# A helical minibinder against the ATP synthase epsilon chain

## The target and the starting design

The target is the epsilon chain of ATP synthase from Hyphomicrobiales, possibly just one domain of it.

Target sequence: MADGLKFDLVSPERLLFSEIVESVVVPGTEGYLTVLANHAPLMTTLRPGVIEIKAQSGTVTRFFVGGGLVDINASGLTILADEAMGAEQMTSDYLSERIRVSREDADNTGIDYITRTTARQRVSDLEDVQRWILPA

Starting design: MKDKDEQLRELFRRQLKILKEILEFIMEYFSKKGGNGPDPPKGMKILRFLFQYMAEYFLEERRR

A model of the two together, with the target as the first chain:
């Protein structure tokens, strides 16, 4: 018998996670939110940030996500991520390259103002993640 | 000529971008003025259906 939150995390390359878990904390556009079983239905987008998964065993797993779309319904939580990887794969060099690419979009005067402004927010979010995960 | 795996990744990204744009449109419409627009619950129902369809498709493709 598995009582808990069904959580699926899918990226363009692979299914990253598919298990029943205790809770998931996600970096929603309106802020981080904690999802448990029986959470009210919700659909929102993700900001760059870290997904934290607490298994029913108590084991904690973390994934970096660059963005995506979240759906919470009676069946569980599903995330379709633009970019995702295990937190242990995140390095300062990787984040710096992602920041560089995003900054190129933010500085691209050939695209509209709203798209550039969105890219600037993404740069800020990525820089926050970089400060978070840098080793002491 | 792209291989099938690259085509699948490209499809994922395109569909996800479209769904995010639809959600943003619905949310912007609600935040400005409700009264005279389309039925908001119907729009969200359609969006959730499309999301679920996409999610099930890619879950099957990526489970191996």

Nothing here is measured: the structures are computed, and every effect on binding comes from how a structure prediction model rates the interface.

The 64-residue binder lays two helices across the target's strands and neighbouring loops. From helix 1, Phe12, Leu16, Leu19 and Leu23 cover a largely nonpolar surface that includes target Pro12, Met43, Leu69 and Leu80. From helix 2, Phe51 joins them, while Leu59 and Arg62 lie near target Leu15. Binder Arg13, Lys20 and Arg48 form salt bridges with target Glu13, Asp82 and Asp71, respectively.

Each trial makes its replacements together in the template, the best design so far, and is compared with it. Replacements always refer to the binder.

## Helix 1 along the Pro12 loop and Leu69

Trial 1 makes p.Arg9Lys and p.Phe12Ser. Binder Arg9 rests on target Pro12 and Glu13, and Phe12 covers target Val10, Ser11, Pro12 and Leu80. The pair is predicted to diminish binding sharply, and the model cannot place the variant reliably. Lysine keeps the charge at position 9, so the likelier cause is the gap left when a small polar serine replaces the ring.

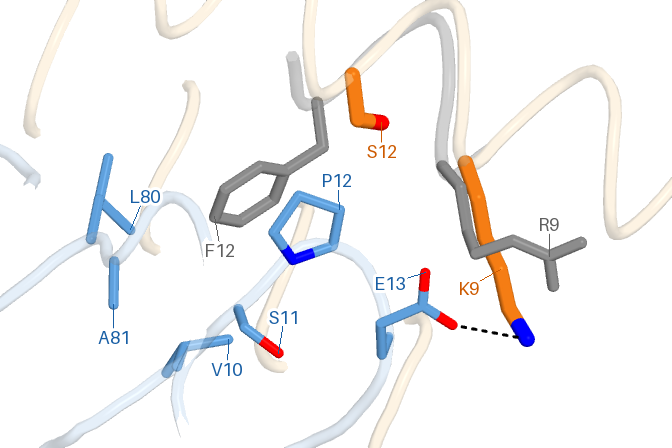
Replacements p.Phe12Ser and p.Arg9Lys near target Val10, Pro12, Glu13 and Leu80, with old side chains gray, new ones orange and target residues blue. The close-ups each come from a single predicted structure, whose polar contacts are dashed; only those that persist from model to model count as bonds in the text.

Trial 2 combines p.Leu16Val and p.Lys20Leu. Binder Leu16 sits against target Leu69, Leu80, Ala81 and Asp82, while Lys20 runs past target Thr45, Gly68 and Leu69 and pairs with Asp82. Binding is predicted to diminish greatly, and no trustworthy arrangement emerges. Valine has less reach and suits a helix less well, and leucine cannot form a salt bridge, so either could be responsible.

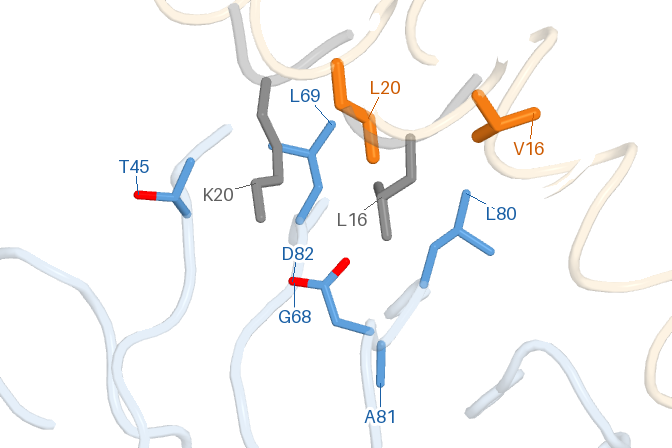
Replacements p.Lys20Leu and p.Leu16Val, laid onto the template's pose, near target Thr45, Leu69, Leu80 and Asp82.

Trial 3 introduces p.Arg9Met, p.Leu16Asp and p.Arg63Lys. Binder Arg9 touches target Pro12 and Glu13, Leu16 occupies the patch around target Leu69 and Leu80, and Arg63 has no lasting contact. Together they are predicted to diminish binding severely. The docking is too uncertain to read, but aspartate would put a negative charge among leucines and beside target Asp82, a plausible source of the loss.

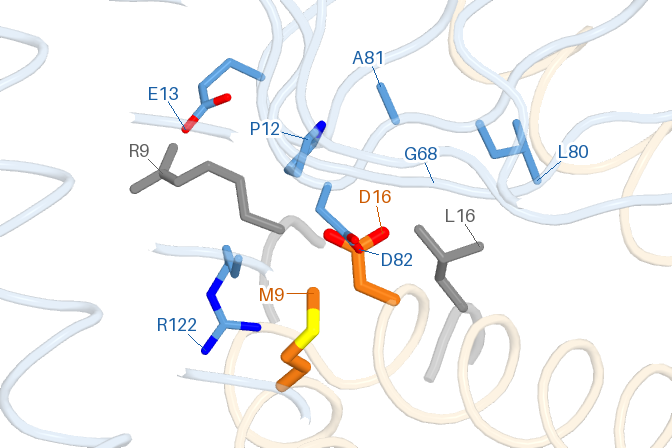
Replacements p.Leu16Asp and p.Arg9Met, laid onto the template's pose, near target Pro12, Glu13, Leu80 and Asp82.

## The polar rim

Trial 4 pairs p.Lys20Ser with p.Arg62Val. Binder Lys20 bridges to target Asp82. Arg62 hydrogen-bonds to the backbone of target Pro12 and Glu13 and lies along Glu13, Arg14 and Leu15. This combination is predicted to diminish binding. Ser20 only grazes its neighbours and Val62 keeps just target Arg14. Binder Asp5 gains a salt bridge to that arginine, but Arg9 and Leu59 lose target Glu13 and Leu15, respectively. Both new side chains seem too short for their sites.

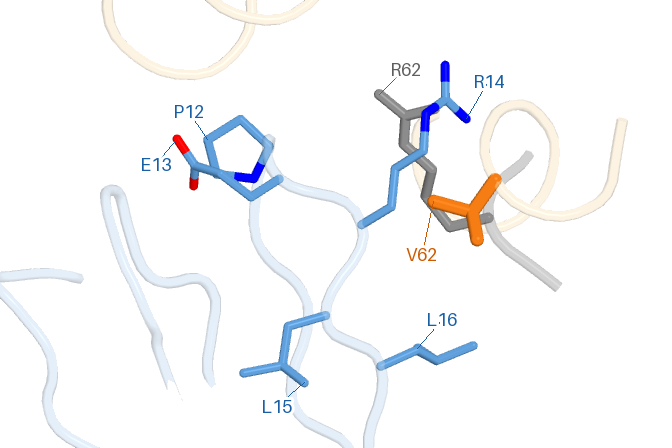
Replacement p.Arg62Val beside target Pro12, Glu13, Arg14 and Leu15.

Trial 5 tests p.Met27Lys and p.Phe58Val, whose original residues only brush target Glu30 and Val10, respectively. The variant is predicted to diminish binding. Lys27 forms a salt bridge with target Glu30, but Val58 has no steady partner and binder Ala55 leaves target Leu80. An exposed ion pair may be worth too little to offset looser packing along helix 2.

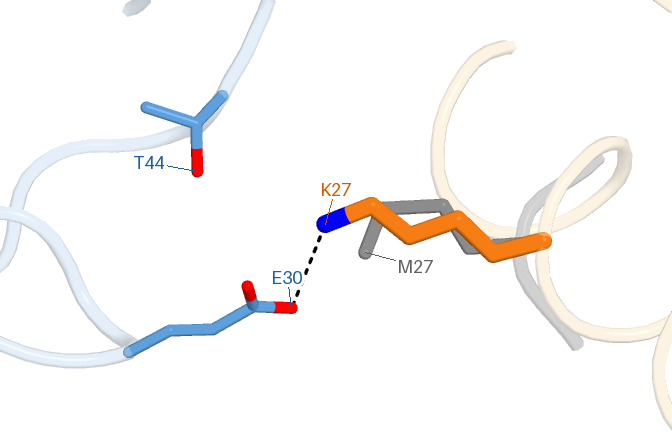
Replacement p.Met27Lys near target Glu30 and Thr44.

Trial 6 makes p.Lys20Tyr and p.Arg48His. Binder Lys20 pairs with target Asp82, and Arg48 pairs with target Asp71 while leaning on Met43. Binding is predicted to diminish. Tyr20 touches only target Thr45, and His48 hydrogen-bonds to target Asp71 and touches Asn73. Binder Arg62 reaches target Leu16, but Arg9, Ala55 and Leu59 each give up packing. Losing both salt bridges probably costs more than the new contacts return.

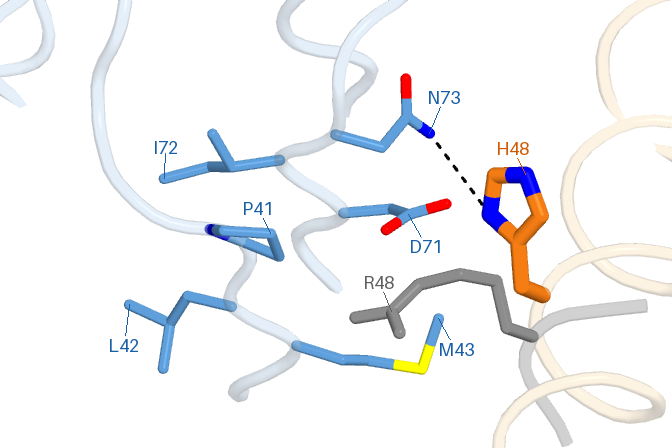
Replacement p.Arg48His near target Met43, Asp71 and Asn73.

## The strands around Met43 and Leu80

Trial 7 brings in p.Leu16Phe, p.Phe51Arg and p.Leu59Val. Binder Leu16 meets target Leu69 and Leu80, Phe51 spans target Met43, Leu69, Asp71, Thr78 and Leu80, and Leu59 touches target Asp8, Val10 and Leu15. The set is predicted to diminish binding heavily, leaving the binder's placement unresolved. Burying arginine in the nonpolar centre is a likely cost, though crowding at position 16 or lost reach at 59 could contribute.

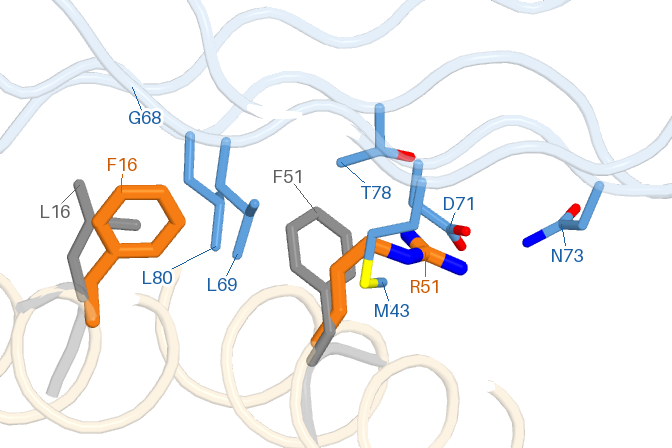
Replacements p.Phe51Arg and p.Leu16Phe, laid onto the template's pose, near target Met43, Leu69, Asp71 and Leu80.

Trial 8 consists of p.Arg48Lys and p.Leu59Pro. Binder Arg48 contacts target Met43 and Asp71, and Leu59 contacts target Asp8, Val10 and Leu15. The change is predicted to diminish binding drastically, with no dependable model of the complex. Lysine preserves the charge, whereas proline lacks the backbone hydrogen that a helix needs, so distortion of helix 2 is the stronger suspect.

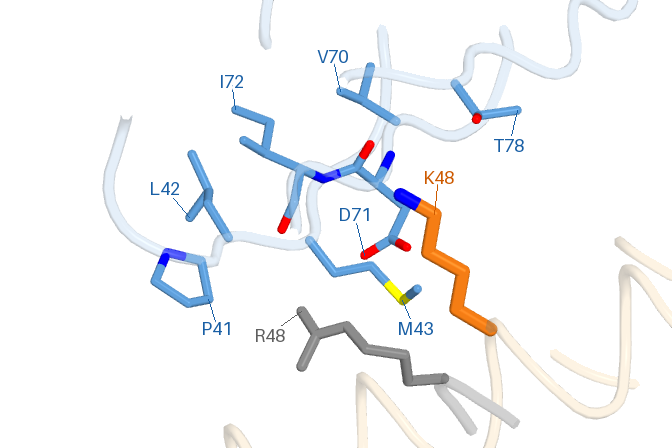
Replacement p.Arg48Lys, laid onto the template's pose, near target Met43, Val70 and Asp71.

Trial 9 joins p.Leu47Phe to p.Arg63Lys. Binder Leu47 rests on target Met43, and Arg63 has no stable partner. These replacements are predicted to diminish binding. Phe47 still touches target Met43 and Lys63 remains free, so the contacts do not explain the decline.

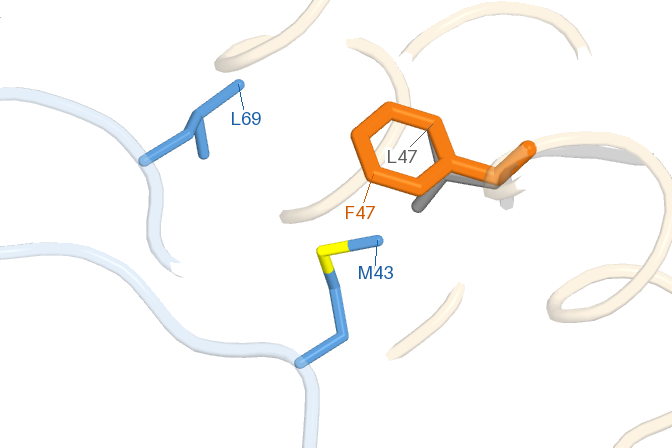
Replacement p.Leu47Phe near target Met43 and Leu69.

## The Asp8 to Leu15 segment and its neighbours

Trial 10 makes p.Phe12Met and p.Arg62Gln. Both original residues engage the loop at target Pro12, Phe12 by packing and Arg62 through hydrogen bonds to its backbone. Binding is predicted to diminish steeply, and the model settles on no convincing pose. Flexible methionine may be a poor substitute for a flat ring against proline, although the share owed to glutamine is unknown.

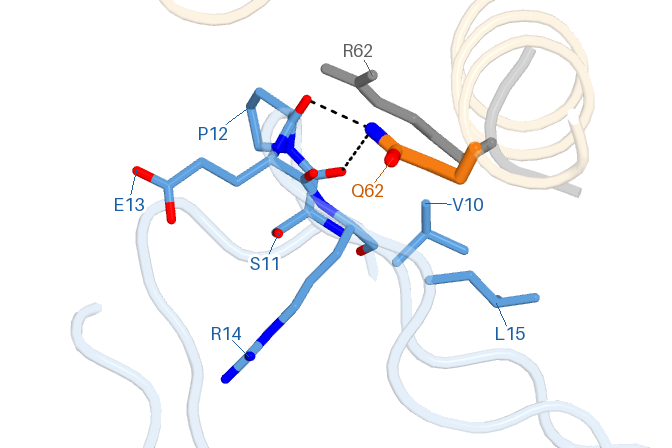
Replacement p.Arg62Gln near target Pro12, Glu13, Arg14 and Leu15.

Trial 11 combines p.Arg9Ala and p.Ala55Lys. Binder Arg9 lies on target Pro12 and Glu13, and Ala55 touches only target Leu80. The pair is predicted to boost binding and becomes the template. Ala9 retains target Pro12. Lys55 stretches over target Leu80, Thr78 and Asp8, hydrogen-bonding to the threonine and forming a salt bridge with the aspartate. Binder Phe51 also picks up target Val70. Lysine plausibly suits this border, with its carbon chain over leucine and its charge beside an acid, though alanine's helix preference may help too.

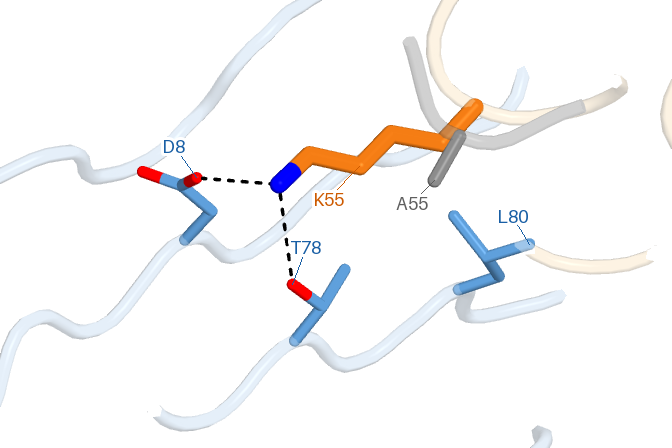
Replacement p.Ala55Lys near target Asp8, Thr78 and Leu80.

Trial 12 introduces p.Gln52Tyr, p.Tyr57Arg and p.Arg62Met. Binder Gln52 and Tyr57 have no persistent contacts, and in this template Arg62 touches only target Arg14. The replacements are predicted to boost binding, and all are carried forward. Tyr52 lies on target Asp71 and Thr78 and hydrogen-bonds to Asp71 and Asn73. Met62 spreads over target Val10, Pro12, Glu13 and Arg14, while Arg57 stays unengaged. Binder Arg13 gains a hydrogen bond to the backbone of target Asp82, as Phe51 loses target Val70 and Lys55 its bond to target Thr78. The gain may come from tyrosine's reach into a polar patch, from a long uncharged chain beside target Arg14, or both.

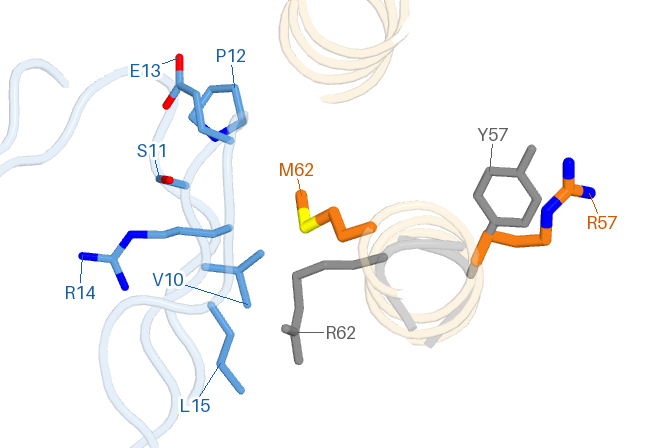
Replacements p.Arg62Met and p.Tyr57Arg, with target Val10, Pro12, Glu13 and Arg14.

Trial 13 tests p.Phe12Trp and p.Leu59Gly. Binder Phe12 covers target Val10, Ser11, Pro12 and Leu80, and Leu59 now touches target Val10 and Leu15. The variant is predicted to diminish binding. Trp12 keeps the ring's partners and adds a hydrogen bond to the backbone of target Ala81, but Gly59 loses its contacts and binder Arg13 slips off target Pro12. Glycine removes packing and tends to loosen helices, which could mask any benefit from tryptophan.

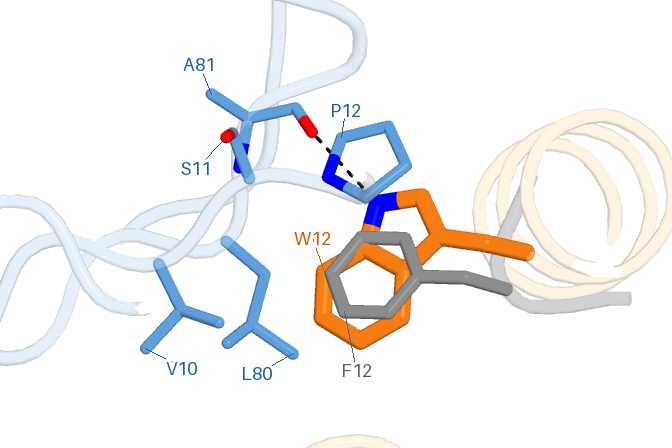
Replacement p.Phe12Trp near target Val10, Pro12, Leu80 and Ala81.

Trial 14 makes p.Met1His and p.Phe58His, at positions with no steady hold on the target. Binding is predicted to get a boost, so this variant becomes the template. His1 remains free, while His58 sits against target Pro12 and hydrogen-bonds to its backbone. Binder Lys55 gains target Val10, and Met62 releases target Pro12. A ring that can also donate a hydrogen bond, which neither phenylalanine nor valine offers, is the likeliest explanation.

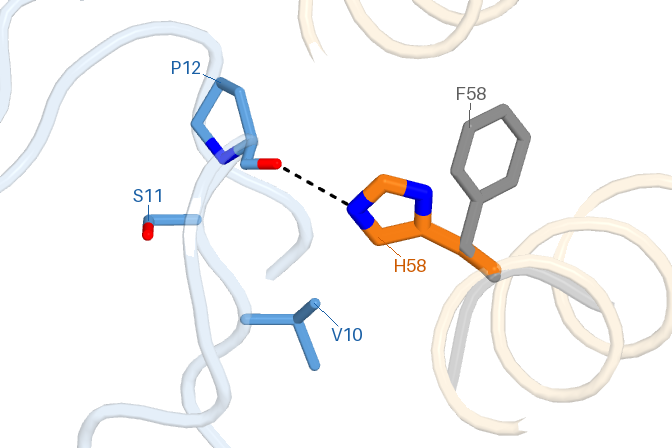
Replacement p.Phe58His near target Val10, Ser11 and Pro12.

## The central patch and its flanks

Trial 15 pairs p.Phe51Met with p.Leu59Arg. Binder Phe51 spans target Met43, Leu69, Asp71, Thr78 and Leu80, and Leu59 rests on target Val10 and Leu15. This is predicted to diminish binding substantially. Met51 trades target Met43 for Val70, and Arg59 merely skims target Leu15 and Ser18. Binder Leu23 gains target Leu69 and His58 bonds to the backbone of target Ser11, but Tyr52 loses its hydrogen bonds to target Asp71 and Asn73. Helix 2 may sit less well without its central ring and the leucine farther along.

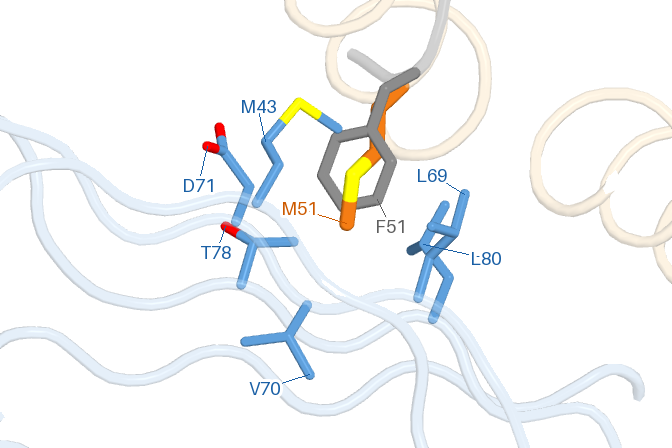
Replacement p.Phe51Met among target Met43, Leu69, Val70, Asp71 and Leu80.

Trial 16 combines p.Lys20Arg and p.Phe51Trp. Binder Lys20 touches target Thr45, Gly68 and Leu69 and bridges to Asp82, while Phe51 fills the centre. Although conservative, the pair is predicted to diminish binding sharply. Arg20 keeps the salt bridge but loses target Gly68, Trp51 keeps all the phenylalanine's partners, and binder Lys55 packs less well, leaving target Asp8 and Thr78. Extra bulk may strain the fit, but these modest shifts hardly explain so large a drop.

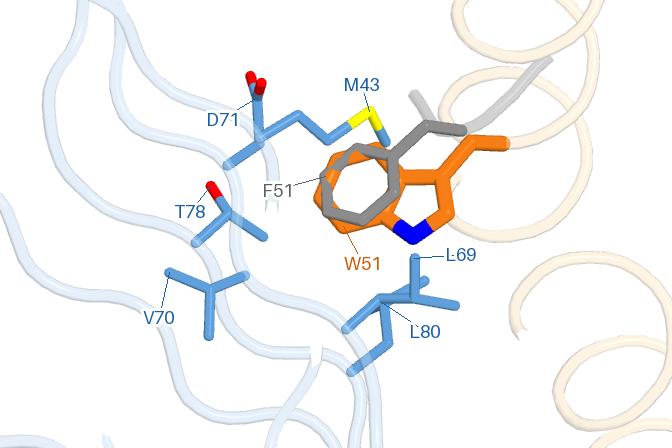
Replacement p.Phe51Trp among target Met43, Leu69, Asp71, Thr78 and Leu80.

Trial 17 makes p.Ala9Ile and p.Lys55Ser. Binder Ala9 touches target Pro12, and Lys55 covers target Val10, Thr78 and Leu80 and pairs with Asp8. Binding is predicted to diminish. Ile9 adds target Glu13, whereas Ser55 keeps only target Leu80. Much as with the original alanine, a short residue at 55 misses the aspartate, supporting the inference that lysine's reach and charge matter.

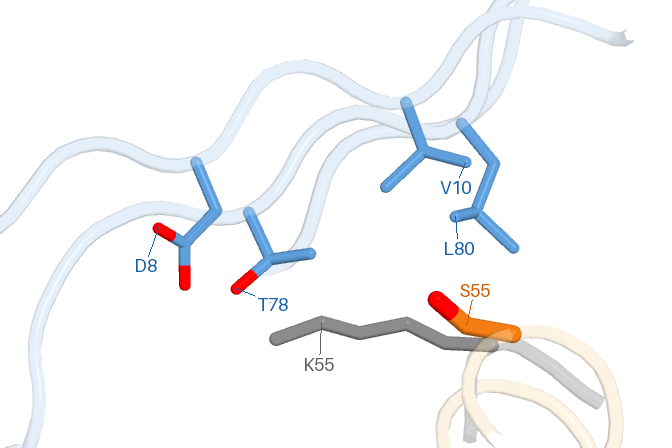
Replacement p.Lys55Ser near target Asp8, Val10, Thr78 and Leu80.

Trial 18 introduces p.Leu16Ala and p.Leu23Ile. Binder Leu16 lies on target Leu69, Leu80, Ala81 and Asp82, and Leu23 on target Met43 and Thr44. The result is predicted to diminish binding greatly. Ala16 scarcely reaches the target, and Ile23 exchanges target Thr44 for Thr45. Binder Glu24 and Met27 gain target Thr45 and Thr44, respectively, while Arg13 loses its bond to target Asp82 and Leu47 leaves target Met43. A cavity at position 16 may let helix 1 shift.

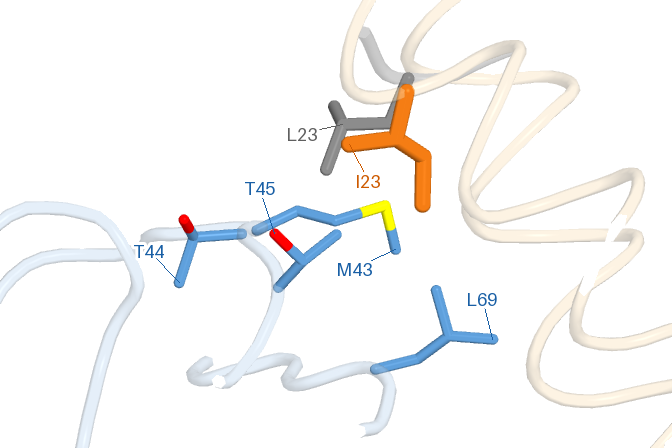
Replacement p.Leu23Ile near target Met43, Thr44, Thr45 and Leu69.

## The complete interface

The best design is the template from trial 14, carrying p.Met1His, p.Arg9Ala, p.Gln52Tyr, p.Ala55Lys, p.Tyr57Arg, p.Phe58His and p.Arg62Met. Together these are predicted to boost binding greatly over the start, and the interface is modelled with confidence.

Final design: HKDKDEQLAELFRRQLKILKEILEFIMEYFSKKGGNGPDPPKGMKILRFLFYYMKERHLEEMRR

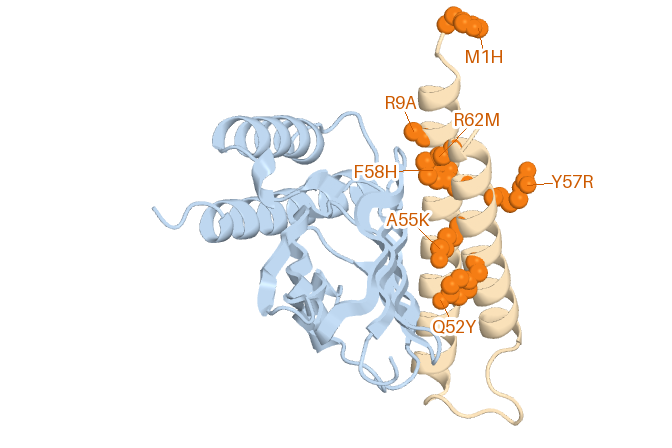
The final complex, with the target pale blue, the binder pale orange and side chains that differ from the start as orange spheres.

## What the target wants

No replacement is tested alone, so preferences at single positions remain inferences. The predictions favor a closely fitted nonpolar core: binder Phe12 against target Pro12, Leu16 against target Leu69 and Leu80, Phe51 between target Met43 and Leu80, and Leu59 on target Val10 and Leu15. Every variant altering one of these ranks lower, whether the new side chain is smaller, larger or charged. Binder Leu23 and Leu47 extend this core over target Met43.

Around it, the predictions favor long, positively charged side chains facing the target's acids: binder Lys20 for Asp82, Arg48 for Asp71 and Lys55 for Asp8, with the untested Arg13 opposite Glu13. They also favor rings that can hydrogen-bond, namely binder Tyr52 at target Asp71 and Asn73 and His58 at the target's Pro12 backbone. Methionine suits position 62, and alanine suffices at 9.

They argue against cavities, charges or extra bulk in the core, proline or glycine at position 59, and giving up established packing for a new contact at the edge.